An acidic protein surface poses a chemical problem: its carboxylates are well solvated, and a binder that covers them must make up for the water it displaces. The site considered here, on a bacterial DUF86 domain-containing protein, mixed such groups with nonpolar side chains across helices and loops. The binder was a nanobody of 115 residues. All structures and binding changes described here were predicted by computation, and none was observed experimentally.

Target sequence: MILLTKLDSLQRCLARIVSKIPPGVEMLQRDLDLQDIIALNLERAVQVCVDIAAHVVAEFNTPAPATMAEGFDRLQELGVIAEETALRMKNAVGFRNISVHEYQKIDWLIVYRIITEHLDDFKDFARQVLDWSNDGDRNA

Starting nanobody: EVQLVESGGGLVQTGDSLRLSCAASGSTSGIRTMAWFRQAPGKQRELVARVNRSGRTLYADFAKVRFTISRDTAKQTVYLQMSSLRPEDTAVYYCAVIRGKDLYWGQGTQVTVSS

The two are predicted to dock like this:
Amino acid sequence: MILLTKLDSLQRCLARIVSKIPPGVEMLQRDLDLQDIIALNLERAVQVCVDIAAHVVAEFNTPAPATMAEGFDRLQELGVIAEETALRMKNAVGFRNISVHEYQKIDWLIVYRIITEHLDDFKDFARQVLDWSNDGDRNA
Amino acid sequence: EVQLVESGGGLVQTGDSLRLSCAASGSTSGIRTMAWFRQAPGKQRELVARVNRSGRTLYADFAKVRFTISRDTAKQTVYLQMSSLRPEDTAVYYCAVIRGKDLYWGQGTQVTVSS
Repeated sequence: MILLTKLDSLQRCLARIVSKIPPGVEMLQRDLDLQDIIALNLERAVQVCVDIAAHVVAEFNTPAPATMAEGFDRLQELGVIAEETALRMKNAVGFRNISVHEYQKIDWLIVYRIITEHLDDFKDFARQVLDWSNDGDRNA
Repeated sequence: EVQLVESGGGLVQTGDSLRLSCAASGSTSGIRTMAWFRQAPGKQRELVARVNRSGRTLYADFAKVRFTISRDTAKQTVYLQMSSLRPEDTAVYYCAVIRGKDLYWGQGTQVTVSS
């Protein structure tokens, strides 16, 4: 299934980030290779979640989302995810958009907080979508 | 083609309980998800809880402890048991169902919680 492939891709991105979390932010600030690995996988995790949202919204008779953030709003409006999950995912999109355009201005203190304190936001999103999709295959 | 009839709303005191119910009729085969949303004045409509055909649930954070969604599949009826009500729970509560690719809404029932 296309959705399960996307969820697997998300899990691989998150696992890669977890495996590379350094003991402190100073190591992240100095190690350019670590910076690249974490930033790439965090960007990919956000993009995969945007793609998941678009895929699920497409199952409904509704126009495609116009922005990355709108996909999460649509899922909340449809009851697929809770409002707090939609908000957290939109924050992740906001960070991703800044990091793509201004990579040299990335605040690695913020990145360190995300990877140590907020990866559960991605996991919560994935769980809510997976729970949604598991019911949809029976007679639909 | 799906009609939703909500009941159970009203004016209550802080700390009270209410049970909302919503019966679906019409073309009810293929209903996969039944849900409650709410909308307070000046705020956007938000999910309170949903329950899928298999009985799996999702609750908003504000609802996880105090509210319980349940579904009677034979009657195509969804319930929201609300307890320990607070003034911030004051809102119009909407029943919603997903059938096929479409989301259907009830007309809403007012819940008002006075201090």

Residues were numbered sequentially along each chain, without an antibody numbering scheme. Every substitution was in the binder, and each design was made from and compared with the running best, initially the starting nanobody.

If Arg32Tyr + Ser54Val + Asp102Tyr were made, the prediction ran, binding would be severely compromised. Arg32 in CDR1 had lain against target Trp132 and hydrogen-bonded to its backbone, Ser54 in CDR2 had grazed target Asp135, and Asp102 in CDR3 had hydrogen-bonded to target Asn61. The variant could not be placed reliably on the target, so its contacts offered no explanation.

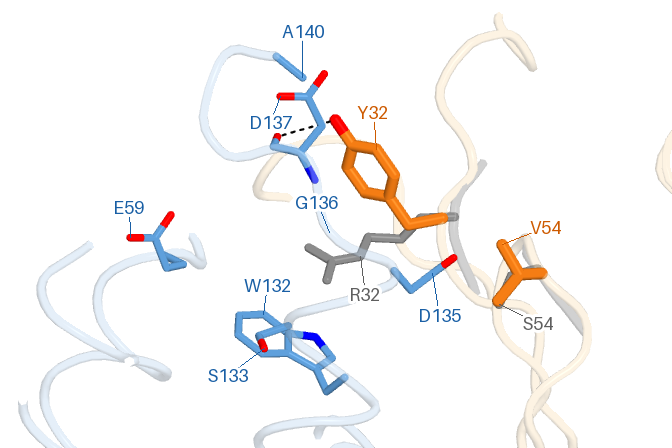
Arg32Tyr and Ser54Val are shown near target Trp132 and Asp135, with old side chains gray, new ones orange and target residues blue. Here and below, any dashes link polar atoms that lie close in one sampled model; the text follows the consensus of the predictions, so the two can differ.

Leu58Asp + Ile98Ala + Leu103Phe left the predicted hold on the target far looser. Leu58 in CDR2 had rested on target Ile81 and Gln128, while Ile98 and Leu103 in CDR3 had covered target Phe60 and Leu78, respectively. No dependable complex emerged. Changing the charge or size of these nonpolar side chains together may have spoiled the fit.

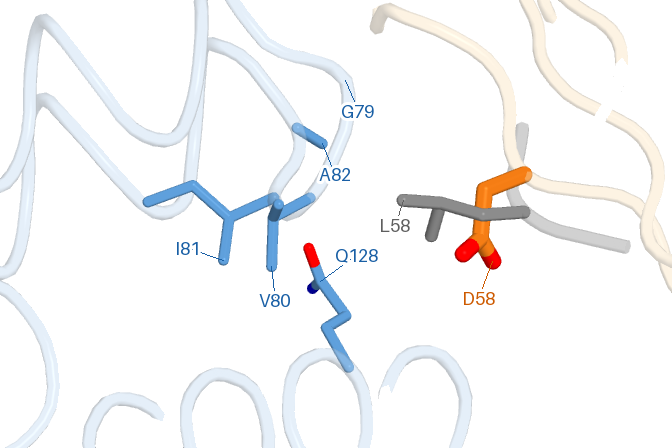
Leu58Asp is shown with target Ile81, Ala82 and Gln128.

The Thr33Arg + Ile98Tyr + Asp102Ser substitutions boosted predicted affinity. In CDR1, Thr33 had only brushed target Trp132. Arg33 lay against it and hydrogen-bonded to its backbone, taking over from Arg32, and formed a salt bridge with target Asp135. Tyr98 kept the contact with target Phe60, reached Trp132 and hydrogen-bonded to the backbone of target Leu78. Ser102 gave up the hydrogen bond to target Asn61. A cation and an aromatic ring plausibly suited this mixed surface, though their contributions were not separated. This design became the running best.

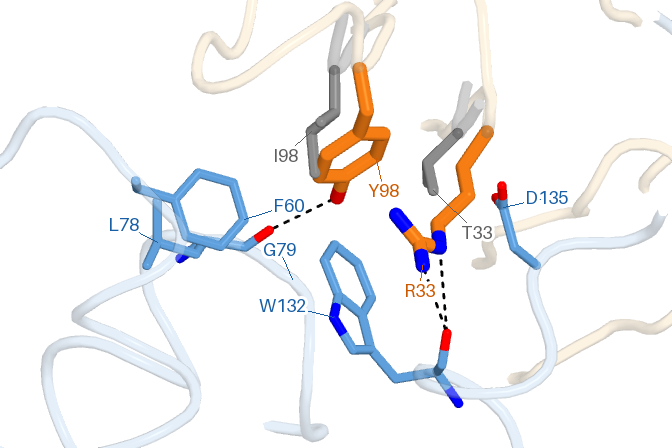
Ile98Tyr and Thr33Arg are shown with target Phe60, Leu78, Trp132 and Asp135.

The Ser54Thr variant, set against the running best, was predicted to be an equivalent binder. Serine had skimmed target Gly136, and threonine made similarly faint contact with target Asn134 through Gly136. The extra methyl group apparently found little to do and was not kept.

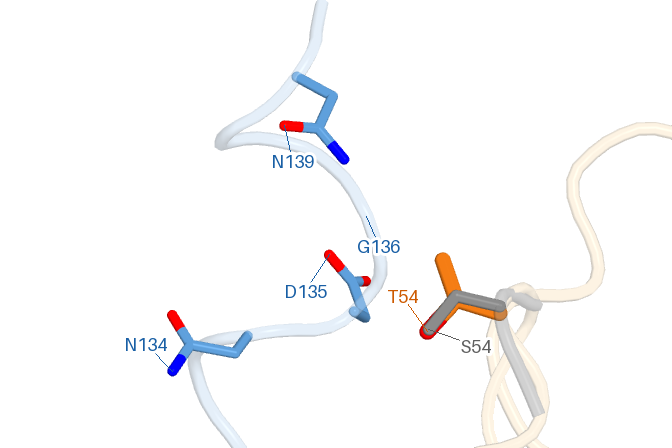
Ser54Thr is shown beside target Asn134, Asp135 and Gly136.

If Leu58Gly + Lys101Ser were made, binding was expected to suffer greatly. Leu58 had touched target Gln128, and Lys101 in CDR3 had stretched along target Glu59, Phe60 and Asn61, with a backbone-to-backbone hydrogen bond to Asn61. The variant had no trustworthy binding mode. Both substitutions removed contact surface, and either could have been responsible.

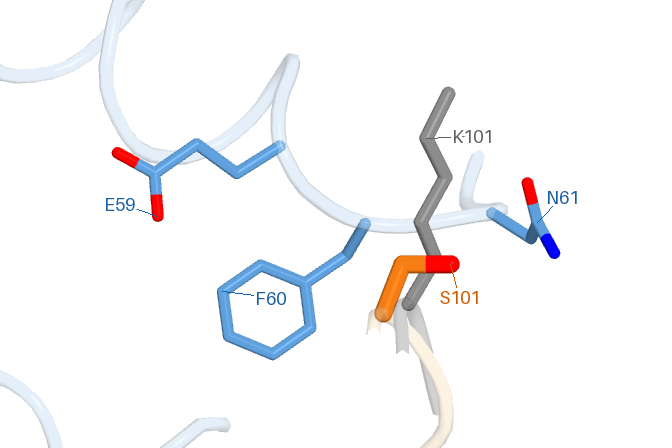
Lys101Ser is shown near target Glu59, Phe60 and Asn61, with the variant laid onto the earlier design's pose.

Arg33Ile + Tyr98Thr + Leu103Ile left the modelled hold looser. Ile33 still touched target Trp132, but its hydrocarbon side chain could supply neither the hydrogen bond nor the salt bridge to target Asp135. Thr98 retained target Phe60 while losing Trp132 and the bond to target Leu78, and Ile103 met Leu78 as leucine had. The contacts suggested positions 33 and 98 as the source of the loss.

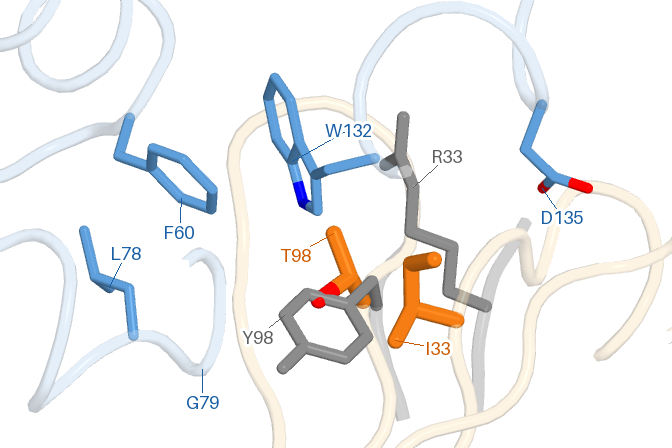
Arg33Ile and Tyr98Thr are shown with target Phe60, Leu78, Trp132 and Asp135.

The Arg50Asp substitution sharply compromised predicted affinity. Arg50 in CDR2 had rested against target Trp132 and hydrogen-bonded to the backbone of target Gly79, Val80 and Gln128. With aspartate, no credible complex was found. A short anion cannot donate hydrogen bonds to backbone carbonyls, and it was probably also repelled by the acidic surroundings.

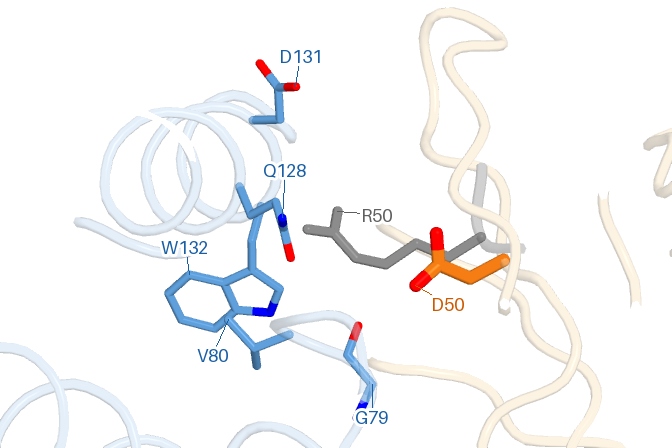
Arg50Asp is shown among target Gly79, Val80, Gln128 and Trp132.

The Ser102Arg variant was computed to bind about as well as the running best. Ser102 had scarcely reached target Asn61, and arginine made no persistent contact at all. Positive charge without a partner seemed to add nothing, and serine stayed.

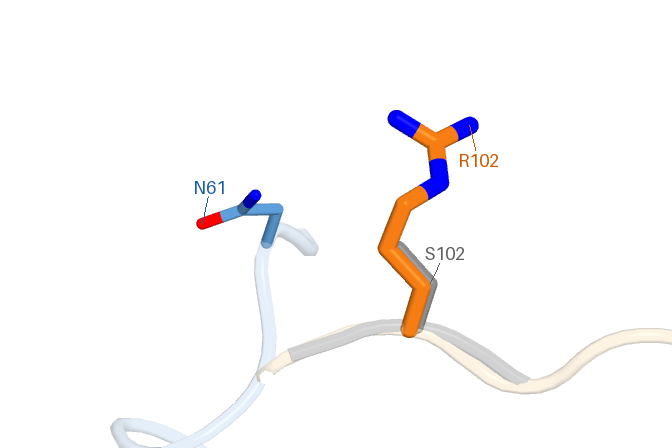
Ser102Arg is shown near target Asn61.

If Arg33Lys + Arg53Tyr were made, predicted binding would be essentially untouched. Lys33 reproduced arginine's interactions with target Trp132 and Asp135, as suited another long cation. In CDR2, Arg53 had formed a salt bridge with Asp135 and a hydrogen bond to the backbone of target Gly136, whereas Tyr53 bonded to Asp135 through its own backbone. The charge at 53 thus looked dispensable. Neither substitution was carried forward.

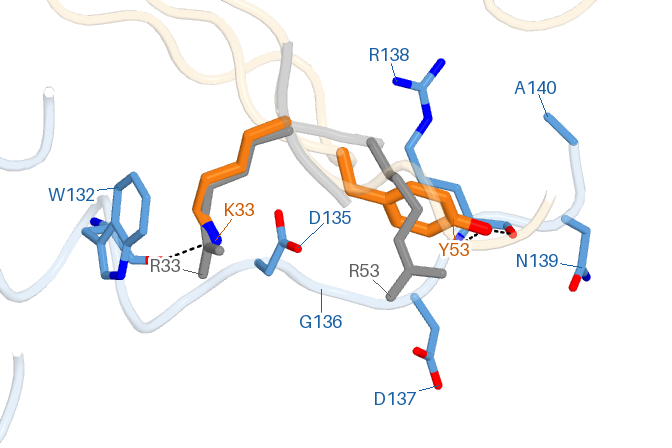
Arg53Tyr and Arg33Lys are shown with target Trp132, Asp135 and Gly136.

Tyr98Arg left the expected hold much looser. Tyrosine had spanned target Phe60 and Trp132 while bonding to the backbone of target Leu78, and the arginine variant had no well-defined position on the target. Despite the site's overall acidity, this patch was nonpolar, and it probably could not pay for burying a charge in place of a ring.

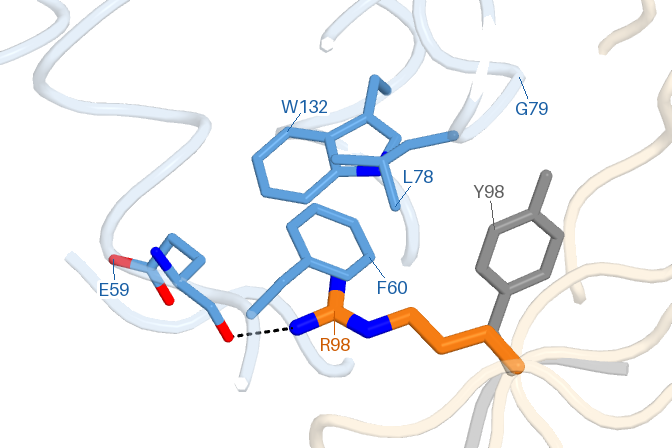
Tyr98Arg is shown with target Phe60, Leu78 and Trp132.

The Arg33Tyr + Arg53Thr substitutions compromised predicted affinity. Tyr33 lay against target Trp132 and bonded to the backbone of target Leu78, while binder Tyr98 lost its own bond there. Thr53 hydrogen-bonded to the backbone of target Asp135, but neither position retained its salt bridge to that residue. Lost charge pairing and competition between the tyrosines were both plausible causes.

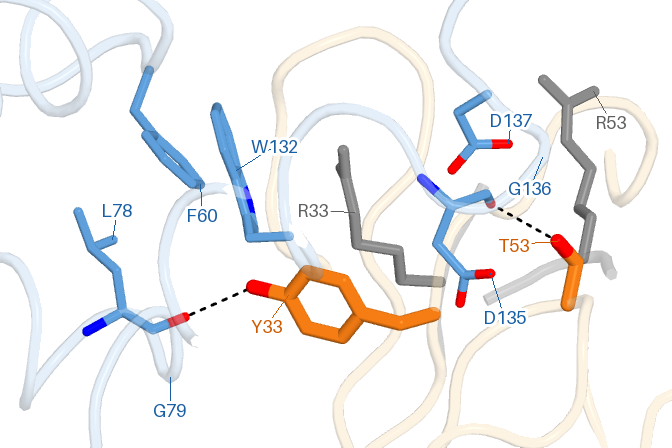
Arg33Tyr and Arg53Thr are shown with target Leu78, Trp132 and Asp135.

The Arg56Ile variant, set against the running best, was an equivalent binder in the prediction. Arg56 in CDR2 had formed a salt bridge with target Asp131 in the starting nanobody, but by now merely leaned on it. Isoleucine did the same, suggesting that the charge contributed little. It was not retained.

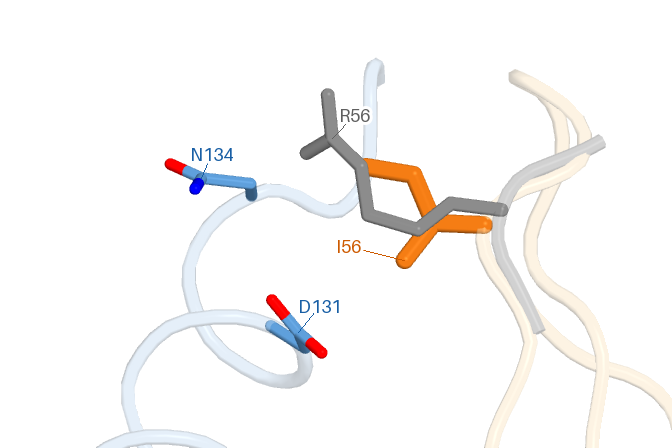
Arg56Ile is shown beside target Asp131 and Asn134.

If Asn52Ser + Arg53Thr + Arg56Leu were made, binding was predicted to stay about the same, so the running best stood. In CDR2, Ser52 exchanged asparagine's hydrogen bond to the backbone of target Asn134 for a bond to target Asp135. Thr53 lost the salt bridge to Asp135, as did binder Arg32, and Leu56 kept the contact with target Asp131. That Thr53 was tolerated here pointed to Tyr33 as the likelier liability in the earlier pair.

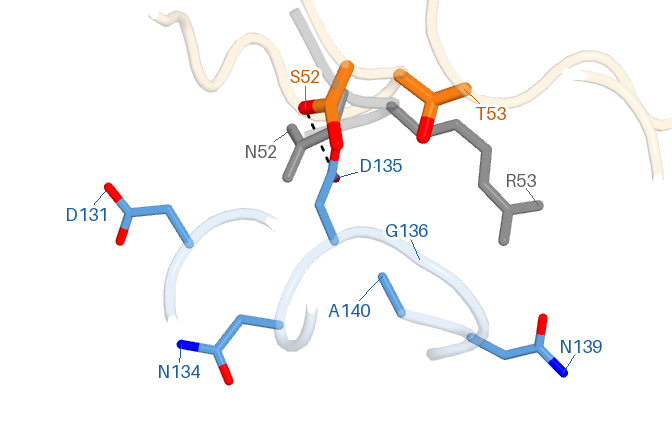
Arg53Thr and Asn52Ser are shown with target Asn134, Asp135 and Gly136.

Ser54Asn + Arg56Leu left the predicted hold tighter, and both were carried forward. Where serine had hardly met the target, Asn54 hydrogen-bonded to the backbone and side chain of target Asn134 and lay against target Asp135 and Gly136. Leu56 touched Asn134 as well as target Asp131. An amide, both donor and acceptor, suited this polar helix end. Earlier changes at 56 had brought no gain, which made Asn54 the likelier contributor, although it was never tested alone.

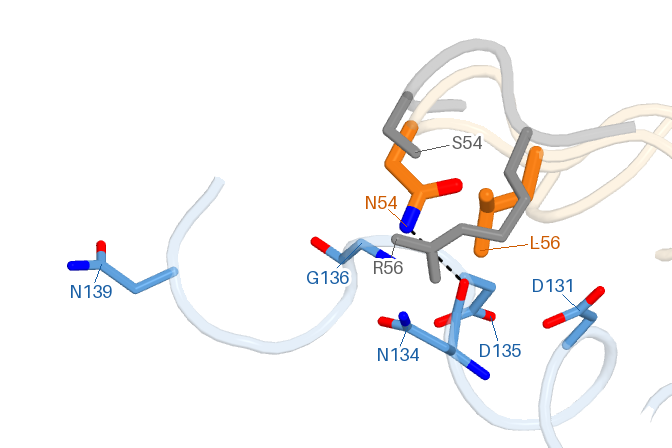
Ser54Asn and Arg56Leu are shown with target Asp131, Asn134, Asp135 and Gly136.

The Arg33Thr + Arg53Val + Asn54Arg substitutions greatly compromised computed affinity. Thr33 and Val53 still hydrogen-bonded to target Asp135, the valine through its backbone, but their salt bridges to it were gone, as was that from position 53 to target Asp137. Arg54 only grazed target Asn134, forfeiting the amide's hydrogen bonds. Binder residues 33 and 98 both lost contact with target Trp132. The damage was too widespread to assign to any one substitution.

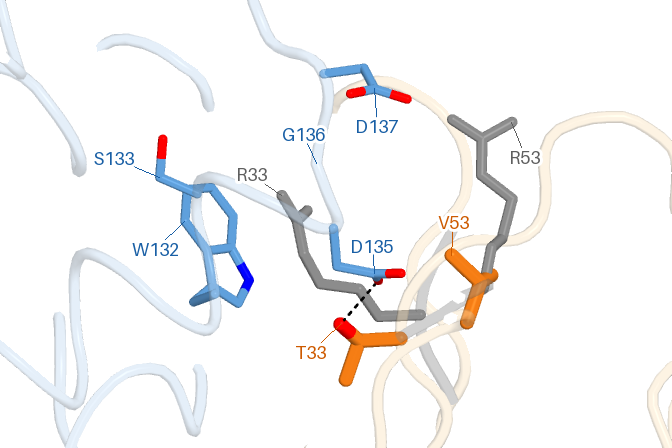
Arg33Thr and Arg53Val are shown with target Trp132, Asp135 and Asp137.

The Leu58Tyr variant was predicted to be a stronger binder and became the running best. Leucine had rested on target Ile81 and Gln128, whereas the longer tyrosine lay against target Asp131. Elsewhere, binder Arg50 gained a salt bridge to target Asp135 but lost its bond to target Val80, framework Phe37 reached target Leu78, and binder Arg32 lost its salt bridges. The gain belonged to this substitution, though it may have come through a resettling of the interface as much as through the ring's own contact.

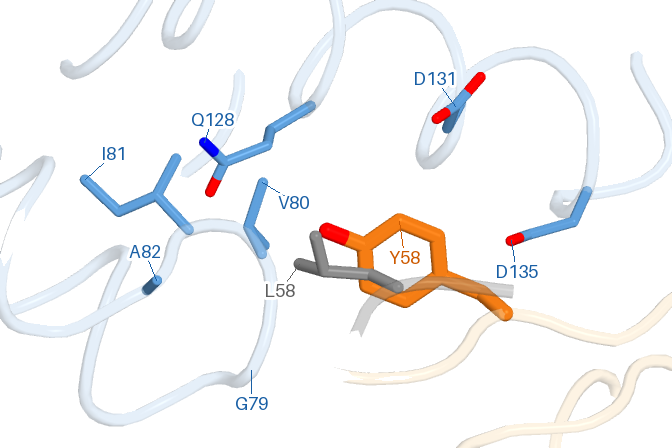
Leu58Tyr is shown with target Ile81, Gln128 and Asp131.

If Ser102Phe were made, binding was expected to be largely untouched. Serine had lightly brushed target Phe60, and phenylalanine settled against target Asn61. A ring on this polar edge apparently earned little, and it was not kept.

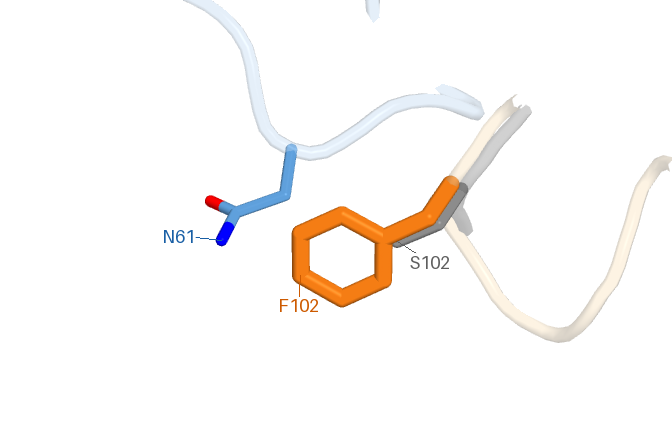
Ser102Phe is shown beside target Asn61.

The overall best design therefore carried Thr33Arg + Ser54Asn + Arg56Leu + Leu58Tyr + Ile98Tyr + Asp102Ser. It was predicted to bind far better than the starting nanobody, with a confidently modelled interface.

Final sequence: EVQLVESGGGLVQTGDSLRLSCAASGSTSGIRRMAWFRQAPGKQRELVARVNRNGLTYYADFAKVRFTISRDTAKQTVYLQMSSLRPEDTAVYYCAVYRGKSLYWGQGTQVTVSS

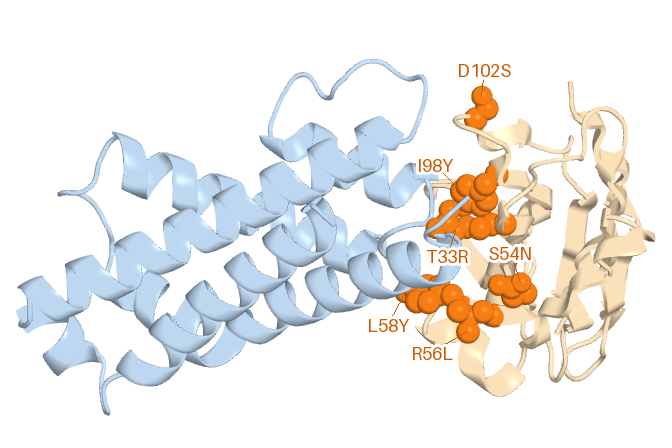
The whole final complex is shown with the target pale blue, the binder pale orange and the side chains that differ from the start as orange spheres.

For this target, the predictions favored long cations at binder positions 33 and 50, where they could lie against target Trp132, donate hydrogen bonds to the backbone and pair with target Asp135. Arginine served at both, and lysine appeared adequate at 33. They favored tyrosine at 98, spanning target Phe60 and Trp132 and bonding to the backbone of target Leu78, and tyrosine over leucine at 58. Asparagine at 54 was favored alongside leucine at 56, although its hydrogen bonds were not among the final model's contacts. Lys101 and Leu103 continued to cover target Glu59 through Asn61 and Leu78, respectively, but were never varied alone. Positions 53, 56 and 102 tolerated quite different side chains.

The predictions disfavored aspartate at 50 and arginine at 98 most clearly. On the weaker evidence of combined substitutions, they also argued against removing the charge at 33, shortening 98 or 101, and placing glycine or aspartate at 58. Acidic as the site was, positive charge did not help everywhere: the favored design set cations beside carboxylates and backbone carbonyls, and an aromatic ring against the nonpolar patch.